# Mutational analysis of a minibinder against Halomonas FliT

The target is the flagellar protein FliT from Halomonas.

Target sequence: MTSLNRGERTVTPIDVLRRYERLCELTRVMRTRAQERAWDELIDLQVHYVESVEKLAKSEKGLSFDIAQAERKVELLEEILENDLEVRQHLVERREVLDRQMQGTRNRQSLEQAYGASGRQRSPIHEL

Starting binder sequence: MDDDEFLDIFFDNFSLMIALLLESLRRSSGGDGDPRFERIRRRARRWKDDAVDLADELSVTPK

The predicted pose of the binder on its target:
Amino acid sequence: MTSLNRGERTVTPIDVLRRYERLCELTRVMRTRAQERAWDELIDLQVHYVESVEKLAKSEKGLSFDIAQAERKVELLEEILENDLEVRQHLVERREVLDRQMQGTRNRQSLEQAYGASGRQRSPIHEL
Amino acid sequence: MDDDEFLDIFFDNFSLMIALLLESLRRSSGGDGDPRFERIRRRARRWKDDAVDLADELSVTPK
């Protein structure tokens, strides 16, 4: 019975470890892109990262890892998490920059209203 | 894509991914009192705390 060879073959612990290794490499690239502020490239990497994590979590269910495999998986997960958290730290900083820019726009609008009210000088150029 | 939509995409997905990774890390920590597994469990707990603190700062609250 050789029917279901369309990629639904049983996933082994070795397959999962290989996928964690690829995922770790992906997070290293994501970390570099975040450090370089290459946000557009980071979006593309994020899509692949999310898909890979979801696939891995699904295929890892019910697998048993021996001690050496579990230790290797934990090493990979720790690096993945370190890289992910560093990327998130860059995104927090980016959000704070954008929030200050939005507040600056809002403050400028308030300043223009106050400036217009306190600057009683009408512009003689704009006579309609 | 503008900057606000860009950040929303990242934050919407980050909470889910962190939860999935932390769950996988916890499952790899064993479940008995083995000293090797206890050290790994302690690190996994630290990572969970860091991720929760970061999510709270972003106002993206995972469950």

All structures and binding outcomes described here are computed predictions, not measurements.

## L58K

The prediction for L58K puts its effect on binding as unfavorable relative to the starting design, the initial reference. Binder Leu58, in helix 2, rests against target Val92, whereas the lysine variant has no reliable placement on FliT. A charged side chain is probably a poor partner for this nonpolar spot.

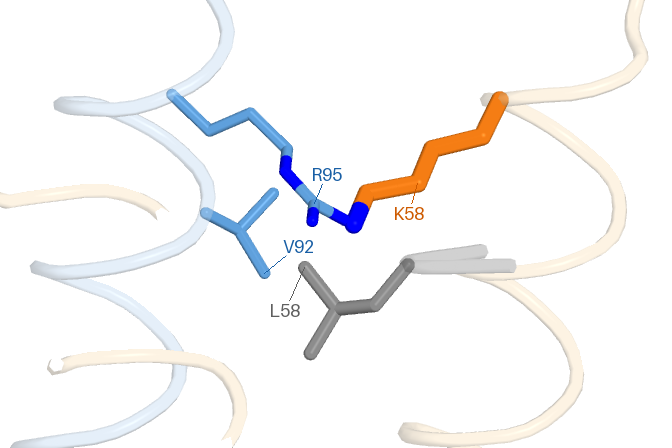
L58K overlaid on the earlier design's pose near target Val92 and Arg95, with the old side chain gray, the new one orange and target residues blue. The close-ups each come from a single predicted structure, whose polar contacts are dashed; the text goes by what most predictions agree on, which may be fewer bonds.

## S24W

S24W is flagged for a possible loss of predicted affinity. Binder Ser24, in helix 1, hydrogen-bonds to target Tyr20, Glu60 and Lys73. With tryptophan, the binding mode becomes uncertain. The bulky indole presumably fits badly among polar groups that accommodate a small hydroxyl.

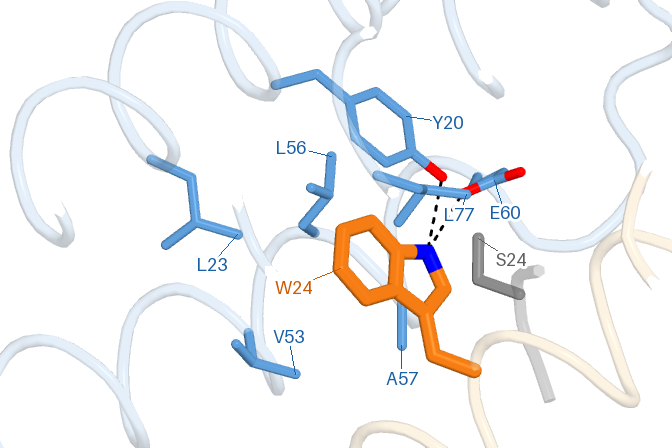
S24W with target residues including Tyr20, Leu56, Glu60 and Leu77.

## F14L

All told, the F14L variant is predicted to bind the target more weakly. Binder Phe14, midway along helix 1, lies against target Gln46, Val87, Arg88 and Leu91, with a backbone hydrogen bond to Arg88. The variant yields no well-defined complex. Leucine is still hydrophobic but smaller, and may fill this site less well in the starting design.

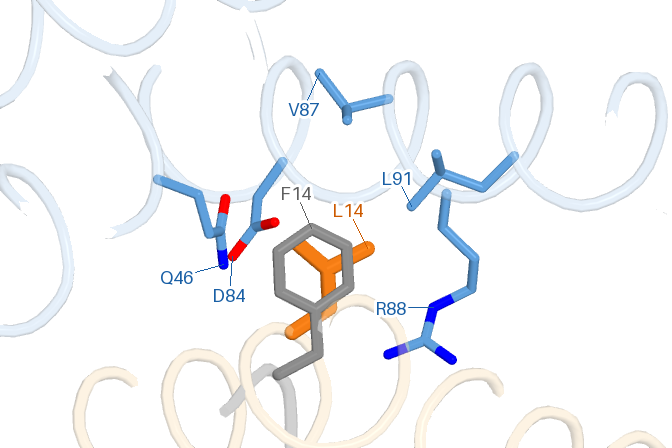
F14L with target Gln46, Asp84, Val87, Arg88 and Leu91.

## R36W

For R36W, the computed effect on binding is about neutral. Arg36, in the binder's loop, only grazes target Ile67, while tryptophan lies against target Glu71, Val74 and Glu75. The binder shifts, and its Phe10 gains contact with target Arg88 but loses Ile43, as its Leu7 leaves target Arg95. Gains and losses appear to cancel, and the mutation is not kept.

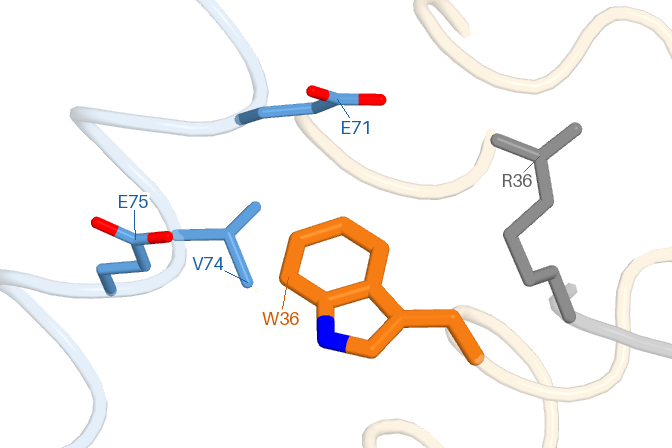
R36W near target Glu71, Val74 and Glu75, with the old binder overlaid on the new pose.

## D3S and F14R

The combination of D3S and F14R is flagged for a possible drop in predicted affinity. In the reference, binder Asp3, at the start of helix 1, forms a salt bridge with target Arg94 and touches Leu98. Serine removes that charge, while arginine at binder position 14 brings a positive charge toward target Arg88 and its nonpolar neighbors. Either could be harmful, but the variant's placement is uncertain and the effects cannot be separated.

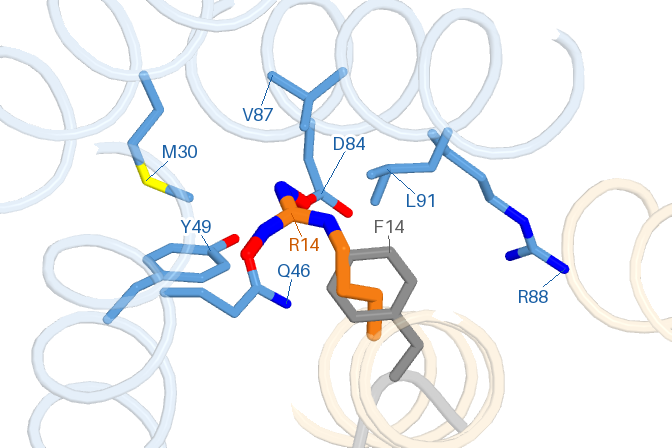
F14R with target residues including Gln46, Asp84, Arg88 and Leu91.

## D3N

Overall, the D3N variant is expected to bind more weakly, and it has no dependable bound geometry. Asparagine keeps roughly the shape of binder Asp3 but cannot form its salt bridge with target Arg94. This suggests that negative charge near Arg94 helps hold this end of helix 1.

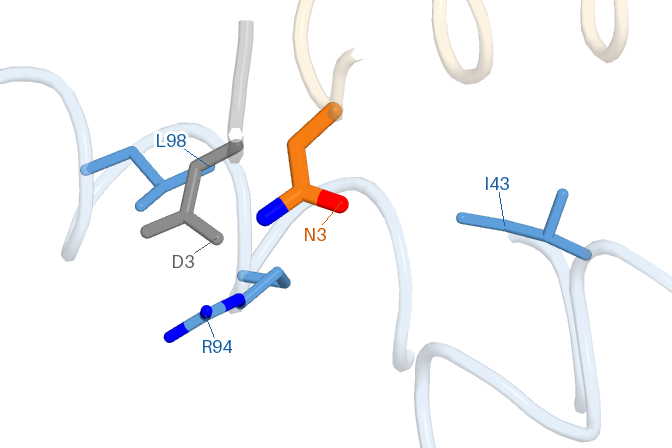
D3N with target Ile43, Arg94 and Leu98.

## F14L and E23R

The prediction for F14L with E23R is unfavorable for binding. Binder Glu23, in helix 1, has no persistent target partner, and the variant cannot be placed reliably. Losing the binder's Phe14 ring beside target Val87 and Leu91 may be explanation enough, since F14L alone also sets this reference back. The contribution of E23R is unknown.

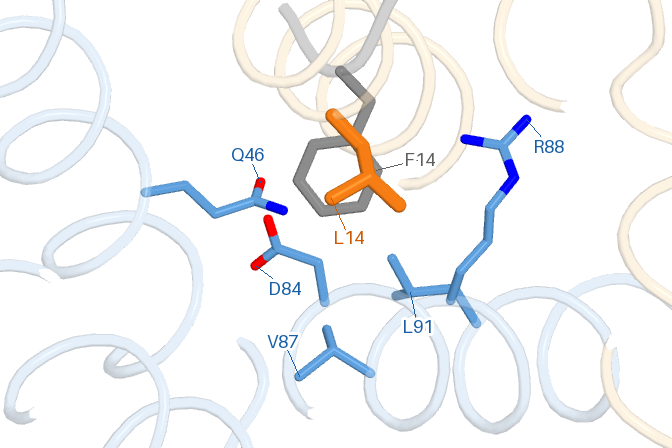
F14L beside target Gln46, Asp84, Val87, Arg88 and Leu91.

## L58H

L58H draws a flag for possibly lower modelled affinity. As with lysine, the contact between binder Leu58 and target Val92 gives way to a poorly defined complex. Histidine is mostly uncharged, so the shared problem may be the loss of an aliphatic side chain more than the added charge.

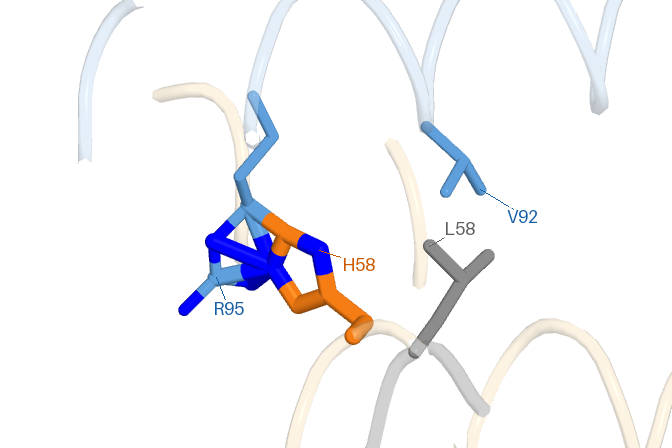
L58H with target Val92 and Arg95.

## L22R and R27H

Taken together, L22R and R27H are predicted to weaken binding. Both sit in binder helix 1, where Leu22 brushes target Leu81 and Arg27 just reaches target Lys61. The variant has no clear binding mode, and such marginal contacts do not explain why.

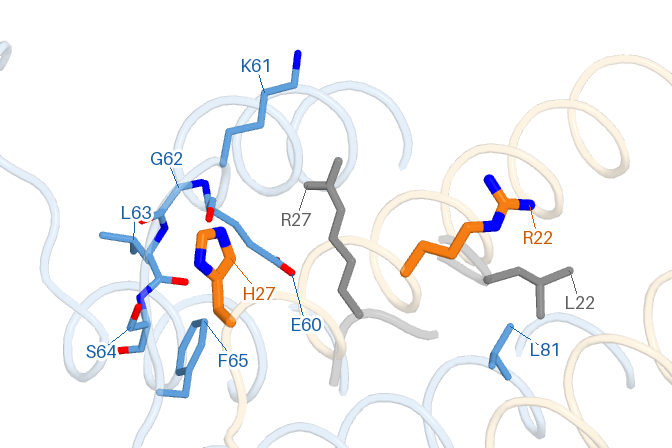
L22R and R27H overlaid on the earlier design's pose, with target residues including Glu60, Lys61 and Leu81.

## D4G and F10Y

For D4G with F10Y, the predicted effect on binding is essentially nil. In binder helix 1, Asp4 skims target Met102, and glycine makes no lasting contact. Binder Phe10 sits against target Leu42, Ile43, Gln46 and Leu91. Tyrosine, in a shifted pose, meets target Gln46, Tyr49, Asp84 and Arg88, with a hydrogen bond to Asp84 and a backbone one to Arg88.

Meanwhile, binder Phe11 loses target Leu91 and Arg95, so the polar gains may only offset lost packing. Neither mutation is retained.

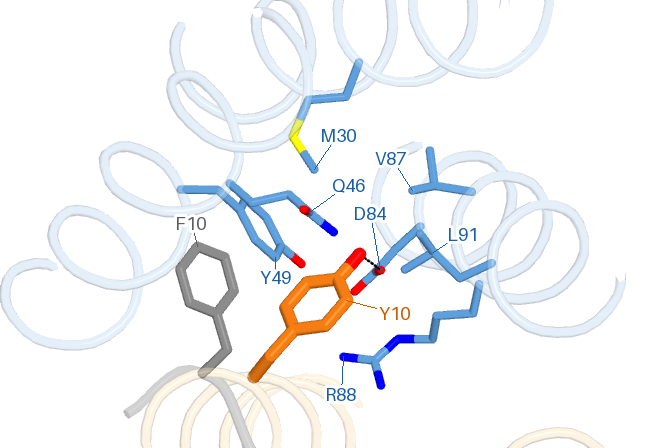
F10Y with target residues including Gln46, Tyr49, Asp84 and Arg88, with the old binder overlaid on the new pose.

## S24N

S24N is flagged as possibly making no difference to predicted affinity. Asparagine keeps the hydrogen bond from binder position 24 to target Glu60, but not those to Tyr20 and Lys73. The binder also shifts, moving its Phe10 from target Leu42 and Ile43 toward Asp84 and Val87. A compact polar side chain seems tolerable here, though the reference keeps serine.

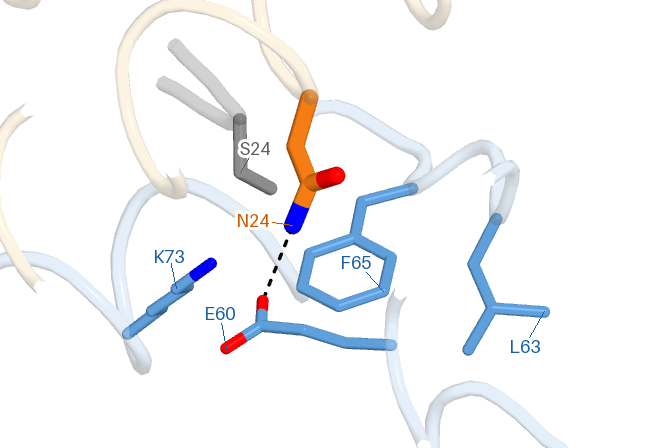
S24N near target Glu60, Leu63, Phe65 and Lys73, with the old binder overlaid on the new pose.

## S28R and L58P

All told, the variant with S28R and L58P is computed to bind more weakly, and its position on FliT is unresolved. Binder Ser28, in helix 1, hydrogen-bonds to target Lys73, which an arginine could repel. Proline replaces the binder leucine that meets target Val92 and may also distort helix 2. Either mutation could be responsible.

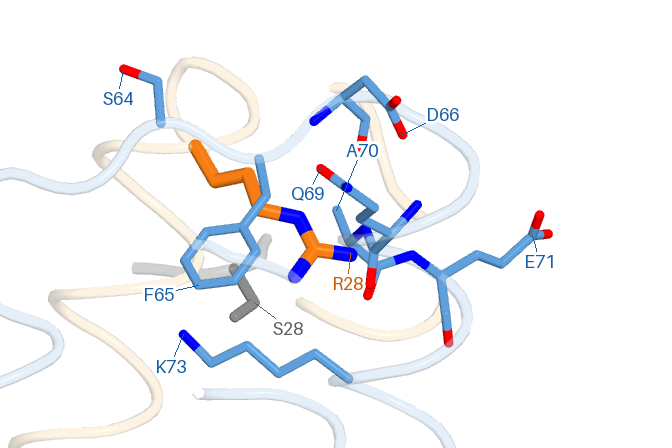
S28R overlaid on the earlier design's pose, with target residues including Phe65, Ala70 and Lys73.

## M17I

The prediction for M17I puts its effect on binding as favorable, and this variant becomes the reference. At binder position 17, in helix 1, both methionine and isoleucine nestle against target Tyr49, Val50 and Val53, so the partners alone do not explain the gain. The branched, less flexible isoleucine may fit this hydrophobic patch more snugly or lose less freedom on binding.

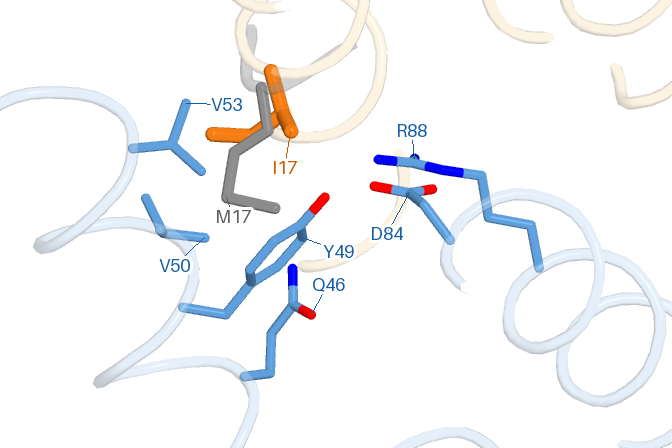
M17I with target residues including Tyr49, Val50 and Val53.

## F6W and I18L

F6W with I18L is flagged as possibly neutral for predicted affinity. In helix 1 of the M17I reference, Phe6 contacts target Ile43, and tryptophan extends this to Trp39 and Leu91. Binder Ile18 lightly touches target Leu81, Leu85 and Arg88, while leucine grazes only Leu81. Binder Arg36 also loses target Ile67. The added aromatic packing may be balanced by these losses, and neither mutation is carried forward.

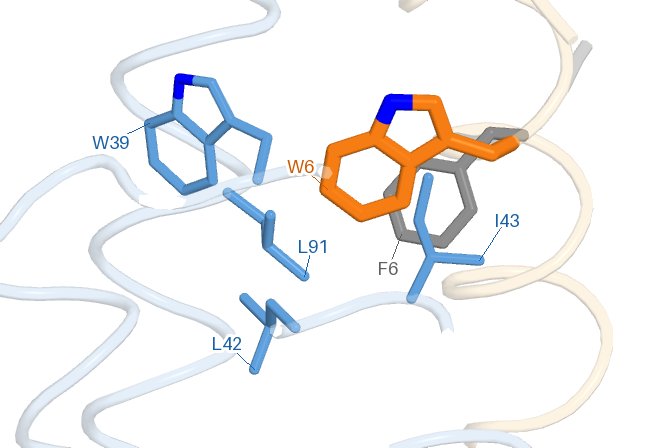
F6W with target Trp39, Leu42, Ile43 and Leu91.

## F14L and I40N

On balance, the variant with F14L and I40N is predicted to bind more strongly, and both mutations join M17I in the reference. Binder Phe14 contacts target Leu85 and Arg88 beforehand, and leucine keeps only Arg88. In binder helix 2, Ile40 lies against target Ala70 and Glu71, whereas asparagine meets Val74. Binder Trp47 loses target Leu85.

These contacts offer no clear reason for the gain. Binder Phe14 already has different neighbors here than in the starting design, so its ring may matter less once M17I is present. Alternatively, a polar residue at position 40 may suit the surface around target Glu71 well enough to outweigh a cost of F14L. No variant tests I40N alone.

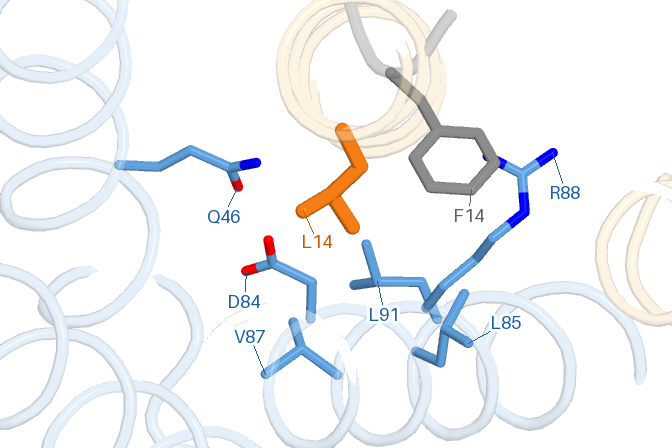
F14L with target Gln46, Asp84, Leu85, Val87, Arg88 and Leu91.

## D32L

For D32L, the computed effect on binding is favorable, and the mutation is added to the reference. Neither aspartate nor leucine at this binder loop position makes lasting contact with FliT. The differences lie far away, where binder Asp4 takes over from Asp3 in the salt bridge to target Arg94, and binder Leu7 gains target Trp39 and Ile43. Binder Leu20 loses target Val53 and Glu54. The effect is presumably indirect, perhaps through a change in the loop that reseats helix 1.

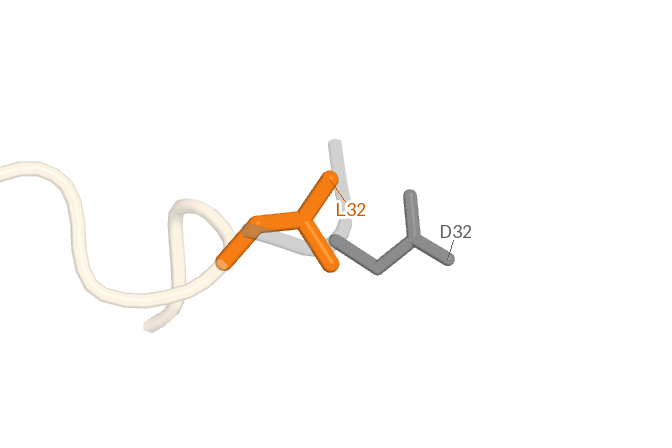
D32L, with no target residue close enough to be drawn.

## S24W in the updated reference

S24W, applied to the updated reference, is flagged for a large loss of predicted affinity and is not kept. Binder Ser24 hydrogen-bonds to target Lys73, whereas tryptophan presses against target Tyr20, Leu56, Ala57 and Leu77. Binder Leu21, Phe37 and Asn40 lose target Leu77, Ile67 and Glu71, respectively. The indole appears to find its own contacts at the cost of a hydrogen bond and the surrounding fit, consistent with its unfavorable result in the starting design.

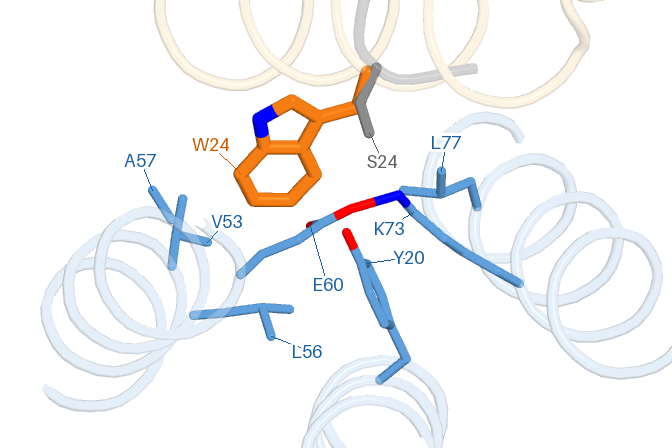
S24W with target residues including Tyr20, Leu56, Ala57, Lys73 and Leu77.

## The design with F14L, M17I, D32L and I40N

The best design overall carries F14L, M17I, D32L and I40N. It is predicted to bind far better than the starting design, and its interface is modelled with confidence.

Final binder sequence: MDDDEFLDIFFDNLSLIIALLLESLRRSSGGLGDPRFERNRRRARRWKDDAVDLADELSVTPK

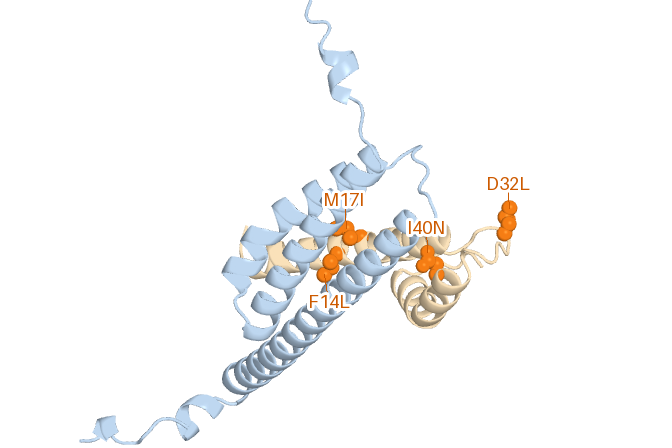
The whole final complex, with the target pale blue, the binder pale orange and the side chains that differ from the start as orange spheres.

## What the predictions favor against FliT

The predictions favor a continuous hydrophobic face on binder helix 1. Binder Phe6, Leu7, Phe10 and Phe11 cover the region around target Trp39, Ile43 and Leu91, and binder Leu14 and Ile18 meet the stretch from target Asp84 to Arg88. Binder Leu21, Leu22 and Leu25 extend the face over target Leu77 and Leu81. At binder position 17, isoleucine is preferred to methionine against target Tyr49, Val50 and Val53. Position 14 depends on context, with leucine favored only in the company of M17I and I40N.

Complementary polar groups border this face in the final model. Binder Asp4, Asp8 and Glu57 pair with target Arg94, Arg95 and Arg88, respectively. On helix 2, binder Arg39 pairs with target Glu71, and binder Arg43 and Arg46 with target Glu78. Binder Trp47 hydrogen-bonds to that same glutamate while covering target Leu81 and Leu85. The small binder residues Ser24 and Ser28 hydrogen-bond to target Lys73. Away from the interface, leucine is favored over aspartate at binder loop position 32.

The predictions argue against tryptophan at binder position 24 and against leaving target Arg94 without an acidic partner. They also disfavor lysine or histidine in place of binder Leu58, at least in the starting design. Larger aromatic residues at binder positions 6, 10 and 36 bring no net benefit in the variants tested, where new contacts come with losses elsewhere.